Nanobody design against a Chloroflexota pyridoxamine 5'-phosphate oxidase N-terminal domain-containing protein

A tryptophan, the only one in the target sequence, marks the site on this Chloroflexota pyridoxamine 5'-phosphate oxidase N-terminal domain-containing protein. Around it lie a methionine-bearing helix, threonine-rich strands and several basic side chains.

Target sequence: MTSSTTNYFAPLEGAQFMVLTTYRANGTAVPTTVWFADAGGTLYITTNVQLKKVGRIRANPAATVAASDRVGTVQGPAIPAQARVLEPAEFPAAEAALRAKYGDLYATMTAQMDATQPPNSRIFIAVTPP

Starting nanobody: QVQLQESGGGLVQPGGSLRLSCAASGFTLSDFEDSWVRQAPGEGREWVSGIDGFDGIKDYADSVKGRFTIARDNVKNTLYLLMDSLKSDDTAVYYCAKIDLLENFRDLESIDSWGQGTQVTVSS

All structures and binding outcomes here are predictions from modeled complexes, not measurements. Numbering runs sequentially along each chain, without an antibody scheme.

Initially, the binder's CDR3 sets Leu102 against target Trp35 and Met113, and Glu103 pairs with target Lys53. From CDR2, Asp52 pairs with target Arg70 and Phe54 rests on target Leu105.

1. The edit p.Ile57Tyr replaces a CDR2 isoleucine that has no lasting contact with the target. The variant is predicted to bind more tightly and becomes the running best. Tyr57 lies against target loop residues Arg70 and Val71, and that arginine trades a salt bridge with binder Glu33 for one with binder Asp55. The ring probably spans a gap that isoleucine cannot.

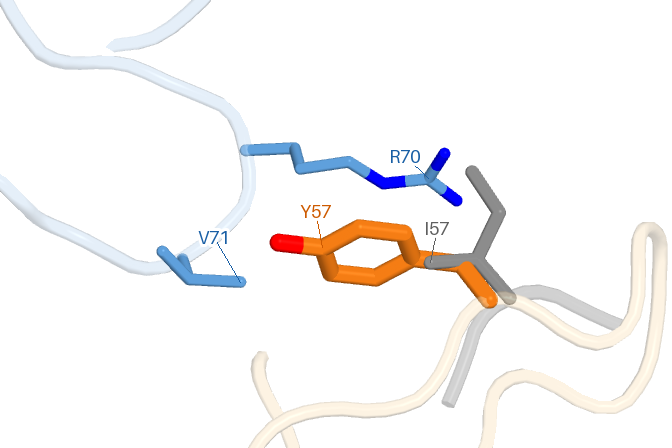
Binder edit p.Ile57Tyr beside target Arg70 and Val71, with the old side chain gray, the new one orange and target residues blue. Each close-up shows one of several predicted models, with close polar atoms joined by dashes; the discussion ignores those that don't recur across predictions.

2. In CDR3, p.Asp107Leu changes an aspartate that touches target Thr32 and hydrogen bonds to the Thr33 backbone. Predicted affinity is much lower. No reliable binding pose emerges. Leucine's side chain cannot hydrogen bond, so the edit may remove an anchor on this strand.

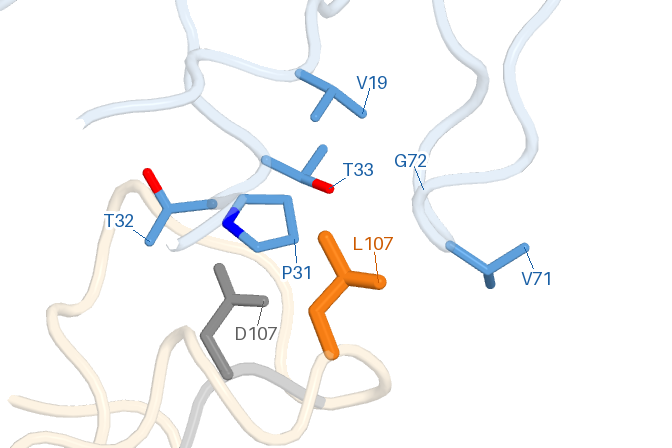
Binder edit p.Asp107Leu near target Thr32, Thr33 and Val71.

3. The variant p.Asn104Ser + p.Asp107Phe alters the same aspartate and a CDR3 asparagine that contacts target Thr33 and Val71 and hydrogen bonds to the Arg70 backbone. It is predicted to bind far more weakly, and its placement is uncertain. Losing binder Asp107 could be explanation enough, given variant 2, but the edits are not separated.

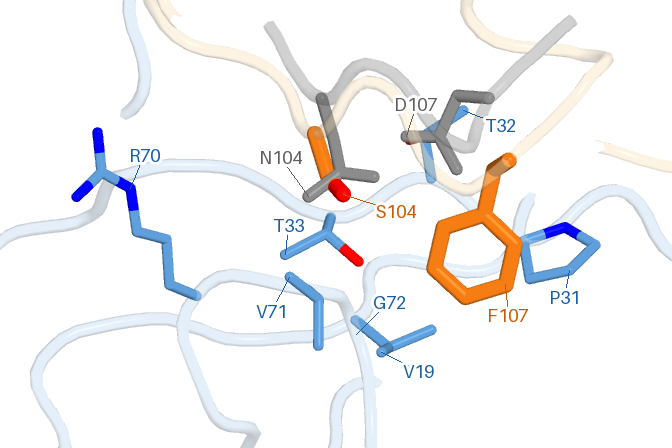
Binder edits p.Asn104Ser + p.Asp107Phe near target Thr32, Thr33, Arg70 and Val71.

4. With p.Tyr57Glu + p.Arg106Ser, the binder changes its tyrosine on target Arg70 and Val71 and a CDR3 arginine that also touches Val71. The pair is computed to be strongly unfavorable. No dependable complex is available to show why. Glutamate might complement the target arginine, but that apparently does not offset replacing both large side chains along the loop.

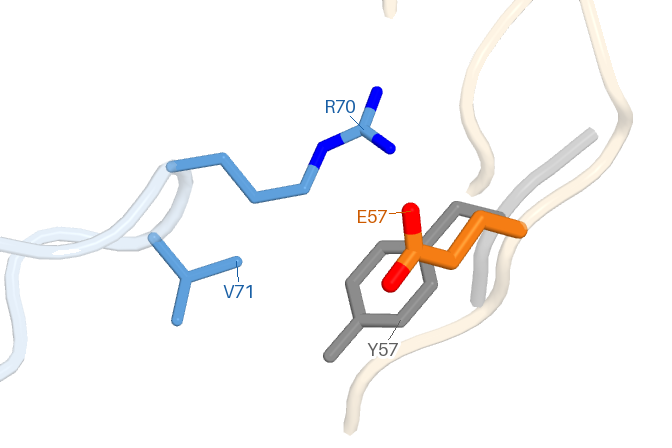
Binder edit p.Tyr57Glu, laid onto the earlier design's pose, with target Arg70 and Val71.

5. The variant p.Tyr57Ile + p.Leu101Ile reverts the tyrosine on the target loop and changes a CDR3 leucine lying against target Met109, Gln112 and Met113. This is expected to reduce affinity. Binder Ile57 again lacks a steady partner, while Ile101 keeps both target methionines, loses Gln112 and hydrogen bonds through its backbone to target Arg70. The reversion plausibly contributes, leaving the effect of Ile101 unresolved.

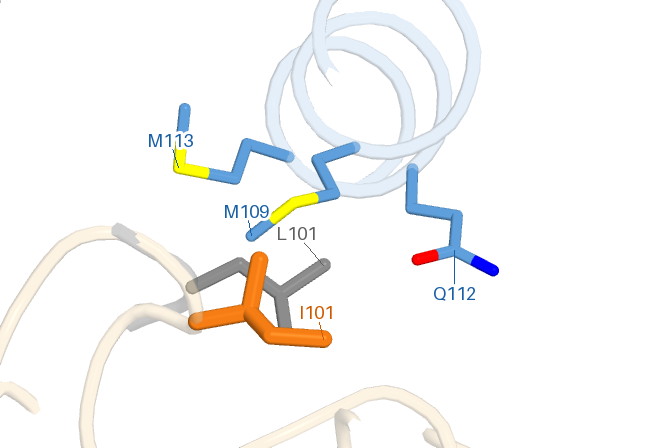
Binder edit p.Leu101Ile with target Met109, Gln112 and Met113.

6. In p.Tyr57His + p.Glu109Tyr, the same tyrosine changes along with a CDR3 glutamate that touches target Thr32 and forms a salt bridge with Arg56. Predicted affinity is far lower. The binder cannot be placed with confidence, and either the smaller ring or the missing charge could be responsible.

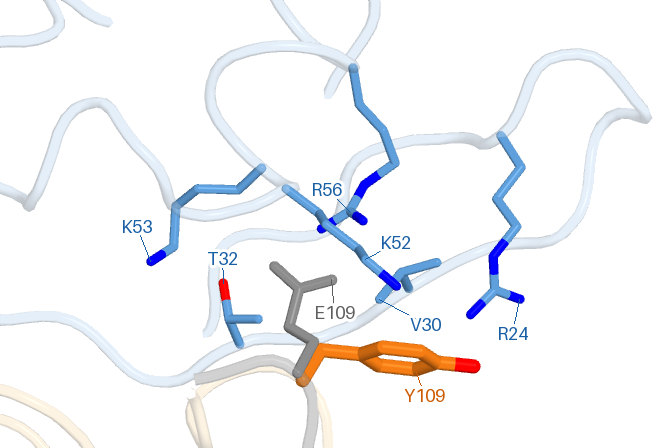
Binder edit p.Glu109Tyr, laid onto the earlier design's pose, with target Arg24, Thr32, Lys52 and Arg56.

7. Alone, p.Glu109Tyr replaces the partner of target Thr32 and Arg56 while binder Tyr57 stays. This variant is also predicted to bind much more weakly, again without a trustworthy pose. The edit therefore suffices for a large predicted loss, probably because a bulky neutral ring suits this basic patch poorly.

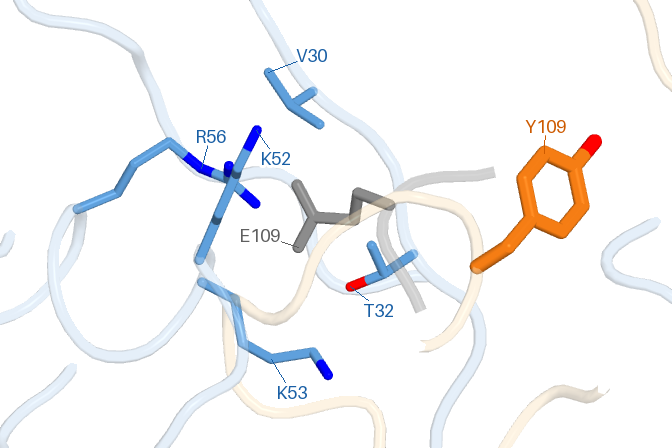
Binder edit p.Glu109Tyr, laid onto the earlier design's pose, with target Val30, Thr32, Lys53 and Arg56.

8. The edit p.Leu101Val shortens the side chain that meets target Met109, Gln112 and Met113. It is computed to be unfavorable. Val101 retains only target Met109, and binder Leu102 loses its contact with that methionine. Valine seems too short to cover the helix, and gains elsewhere, including binder Phe54 on target Trp35, do not compensate.

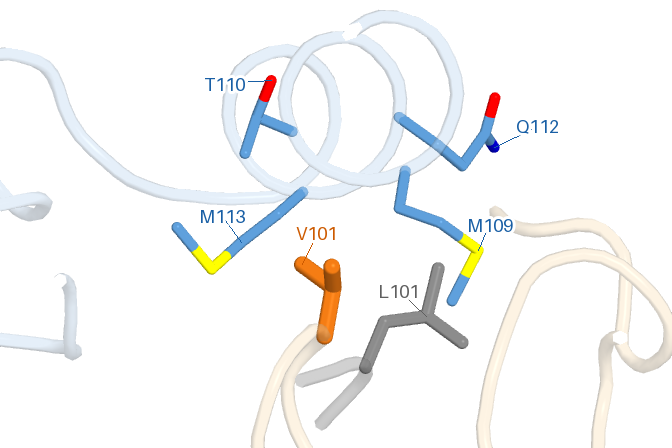
Binder edit p.Leu101Val with target Met109, Thr110, Gln112 and Met113.

9. The CDR3 pair p.Asp100Gly + p.Leu102Phe replaces an aspartate hydrogen bonded to target Asn48 and Gln117, and a leucine among target Trp35, Tyr106, Met109 and Met113. Predicted affinity is lower. Gly100 makes no persistent contact, while Phe102 adds target Thr46 and Thr110 but loses Met113. The missing hydrogen bonds may outweigh the new packing, though neither edit is isolated.

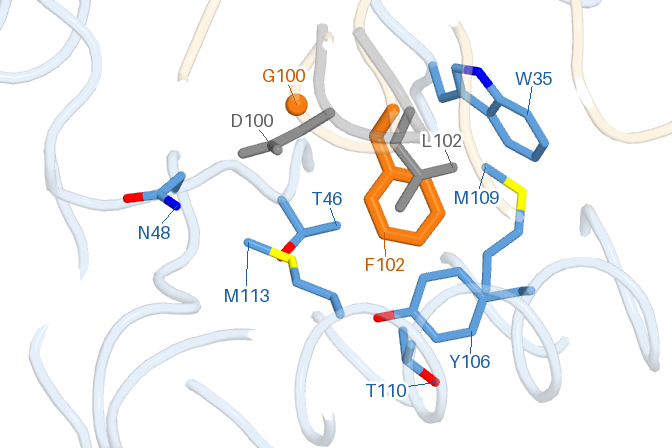
Binder edits p.Asp100Gly + p.Leu102Phe with target Trp35, Thr46, Asn48, Met109 and Met113.

10. The variant p.Asp31Gln + p.Leu101Asp changes a CDR1 aspartate that grazes target Gln112, and the leucine on target Met109, Gln112 and Met113. The edits are expected to reduce affinity sharply. No convincing pose results. Placing a carboxylate against methionines is a likely cause, although binder Gln31 may contribute.

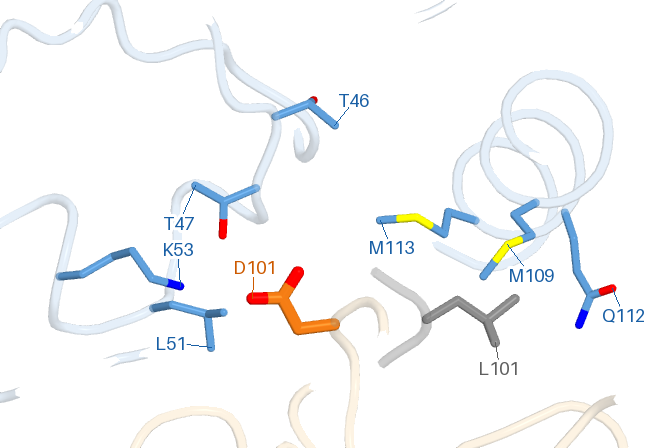
Binder edit p.Leu101Asp, laid onto the earlier design's pose, with target residues including Met109, Gln112 and Met113.

11. With p.Leu101Thr, a small polar residue takes the place of that helix-facing leucine. The variant is predicted to bind more weakly. Thr101 touches target Met109 and hydrogen bonds to its backbone, but neither it nor binder Leu102 now reaches target Met113. As with valine, reduced nonpolar coverage is the likely cost, despite the new bond.

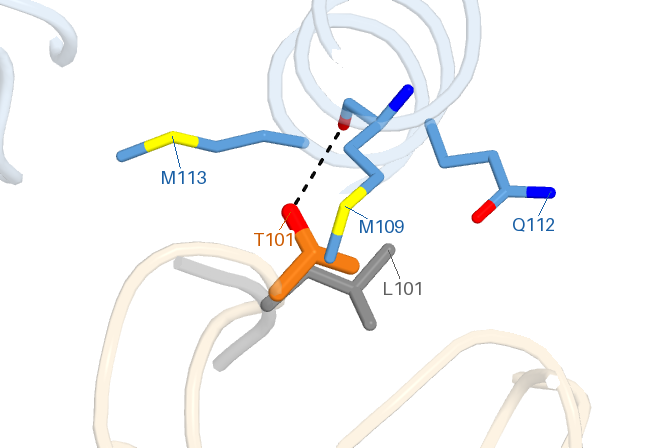
Binder edit p.Leu101Thr with target Met109, Gln112 and Met113.

12. The pair p.Asn104Ser + p.Glu109Asp shortens the asparagine at target Thr33, Arg70 and Val71 and the glutamate at target Thr32 and Arg56. Predicted affinity is higher, and both edits join Tyr57 in the running best. Ser104 only brushes the asparagine's former partners, whereas Asp109 keeps its predecessor's contacts, including the salt bridge, and adds target Val30. The shorter acid may fit more snugly, but the credit cannot be divided.

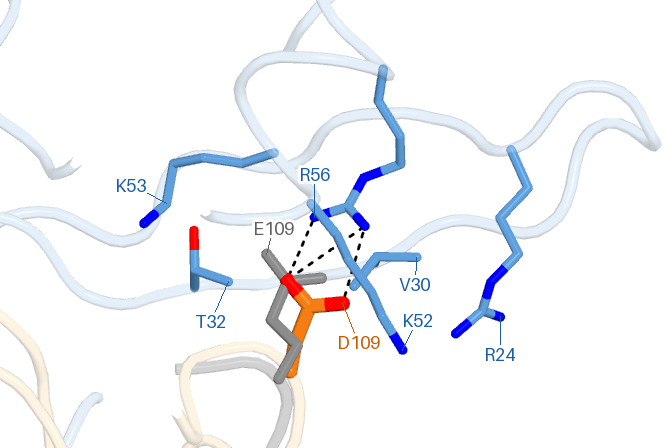
Binder edit p.Glu109Asp with target Val30, Thr32 and Arg56.

13. The edit p.Ser104Phe replaces the serine that lightly touches target Thr33, Arg70 and Val71. It is expected to enhance affinity and is carried forward. Phe104 nestles against target Phe17, Thr33, Val34, Trp35 and Arg70, and the backbone of binder Leu102 gains a hydrogen bond to target Trp35. The ring appears to fill a partly aromatic hollow that smaller residues leave open.

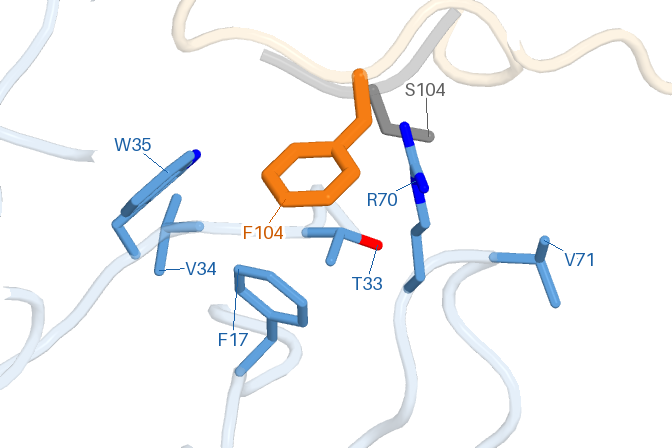
Binder edit p.Ser104Phe with target Phe17, Thr33, Val34, Trp35 and Arg70.

14. In p.Asp107Gln, a longer, neutral side chain replaces the aspartate on target Thr32 and the Thr33 backbone. The change is computed to be strongly unfavorable. Yet Gln107 keeps both interactions and adds packing and a hydrogen bond at target Thr33, so local contacts do not explain the result. Binder Asp100 and Leu102 lose target Met113, and binder Phe54 loses target Thr108, which may reflect a shift away from the helix.

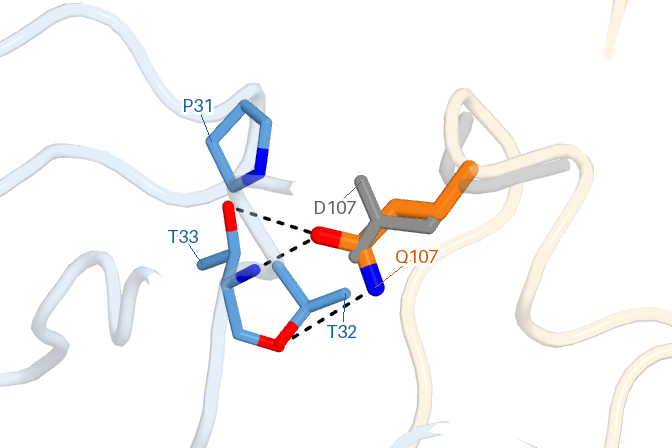
Binder edit p.Asp107Gln with target Pro31, Thr32 and Thr33.

15. The edit p.Asp100Ser changes the aspartate that hydrogen bonds to target Asn48 and Gln117 and, in the running best, touches target Met113. The variant is predicted to bind more weakly. Ser100 merely skims target Leu51. Serine is probably too short to bridge the two amides, consistent with the bonds lost by glycine in variant 9.

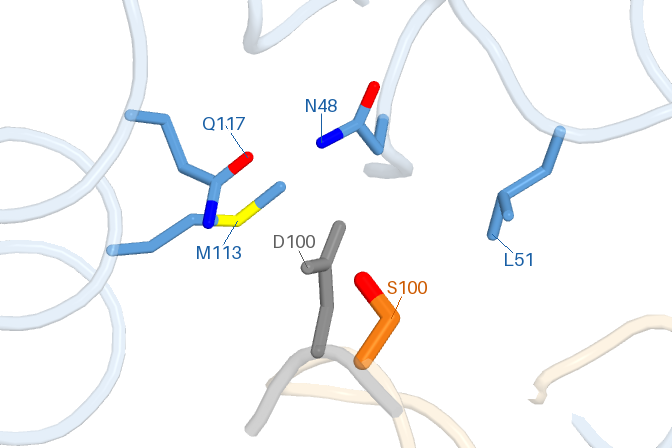
Binder edit p.Asp100Ser with target Asn48, Leu51, Met113 and Gln117.

The best design overall is variant 13, which differs from the start by p.Ile57Tyr + p.Asn104Phe + p.Glu109Asp. Its interface is confidently modeled, and it is predicted to bind far more tightly than the starting nanobody.

Final sequence: QVQLQESGGGLVQPGGSLRLSCAASGFTLSDFEDSWVRQAPGEGREWVSGIDGFDGYKDYADSVKGRFTIARDNVKNTLYLLMDSLKSDDTAVYYCAKIDLLEFFRDLDSIDSWGQGTQVTVSS

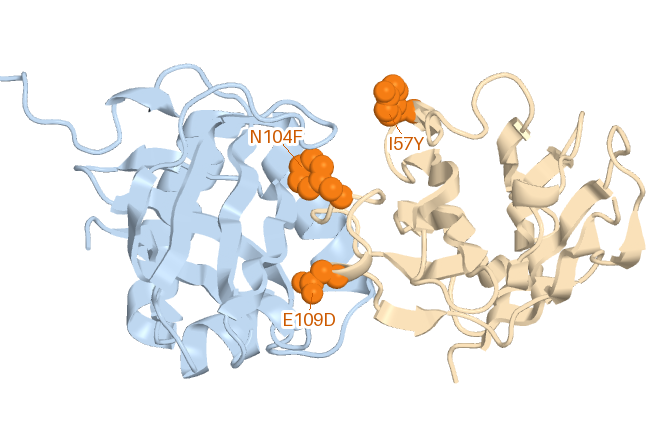
The final complex, with the target pale blue, the binder pale orange and side chains that differ from the start as orange spheres.

The predictions favor an interface carried mainly by CDR3, with a nonpolar center. That means phenylalanine at binder position 104 beside target Phe17 and Trp35, and leucine at 101 along the methionine-bearing helix. Binder Leu102 links the tryptophan and helix, though it is never varied alone. In CDR2, tyrosine at 57 is favored against target Arg70, which also pairs with binder Asp52 and Asp55.

Around this center, the predictions favor aspartates: binder 100 for target Asn48 and Gln117, binder 107 for the target Thr33 backbone, and binder 109 for target Arg56, where glutamate also forms the salt bridge. Binder Glu103 pairs with target Lys53 but is untested. The edits to avoid, on these predictions, are shorter or polar residues at 101, serine at 100, a neutral ring at 109, and replacement of Asp107, even by a residue that keeps its hydrogen bond.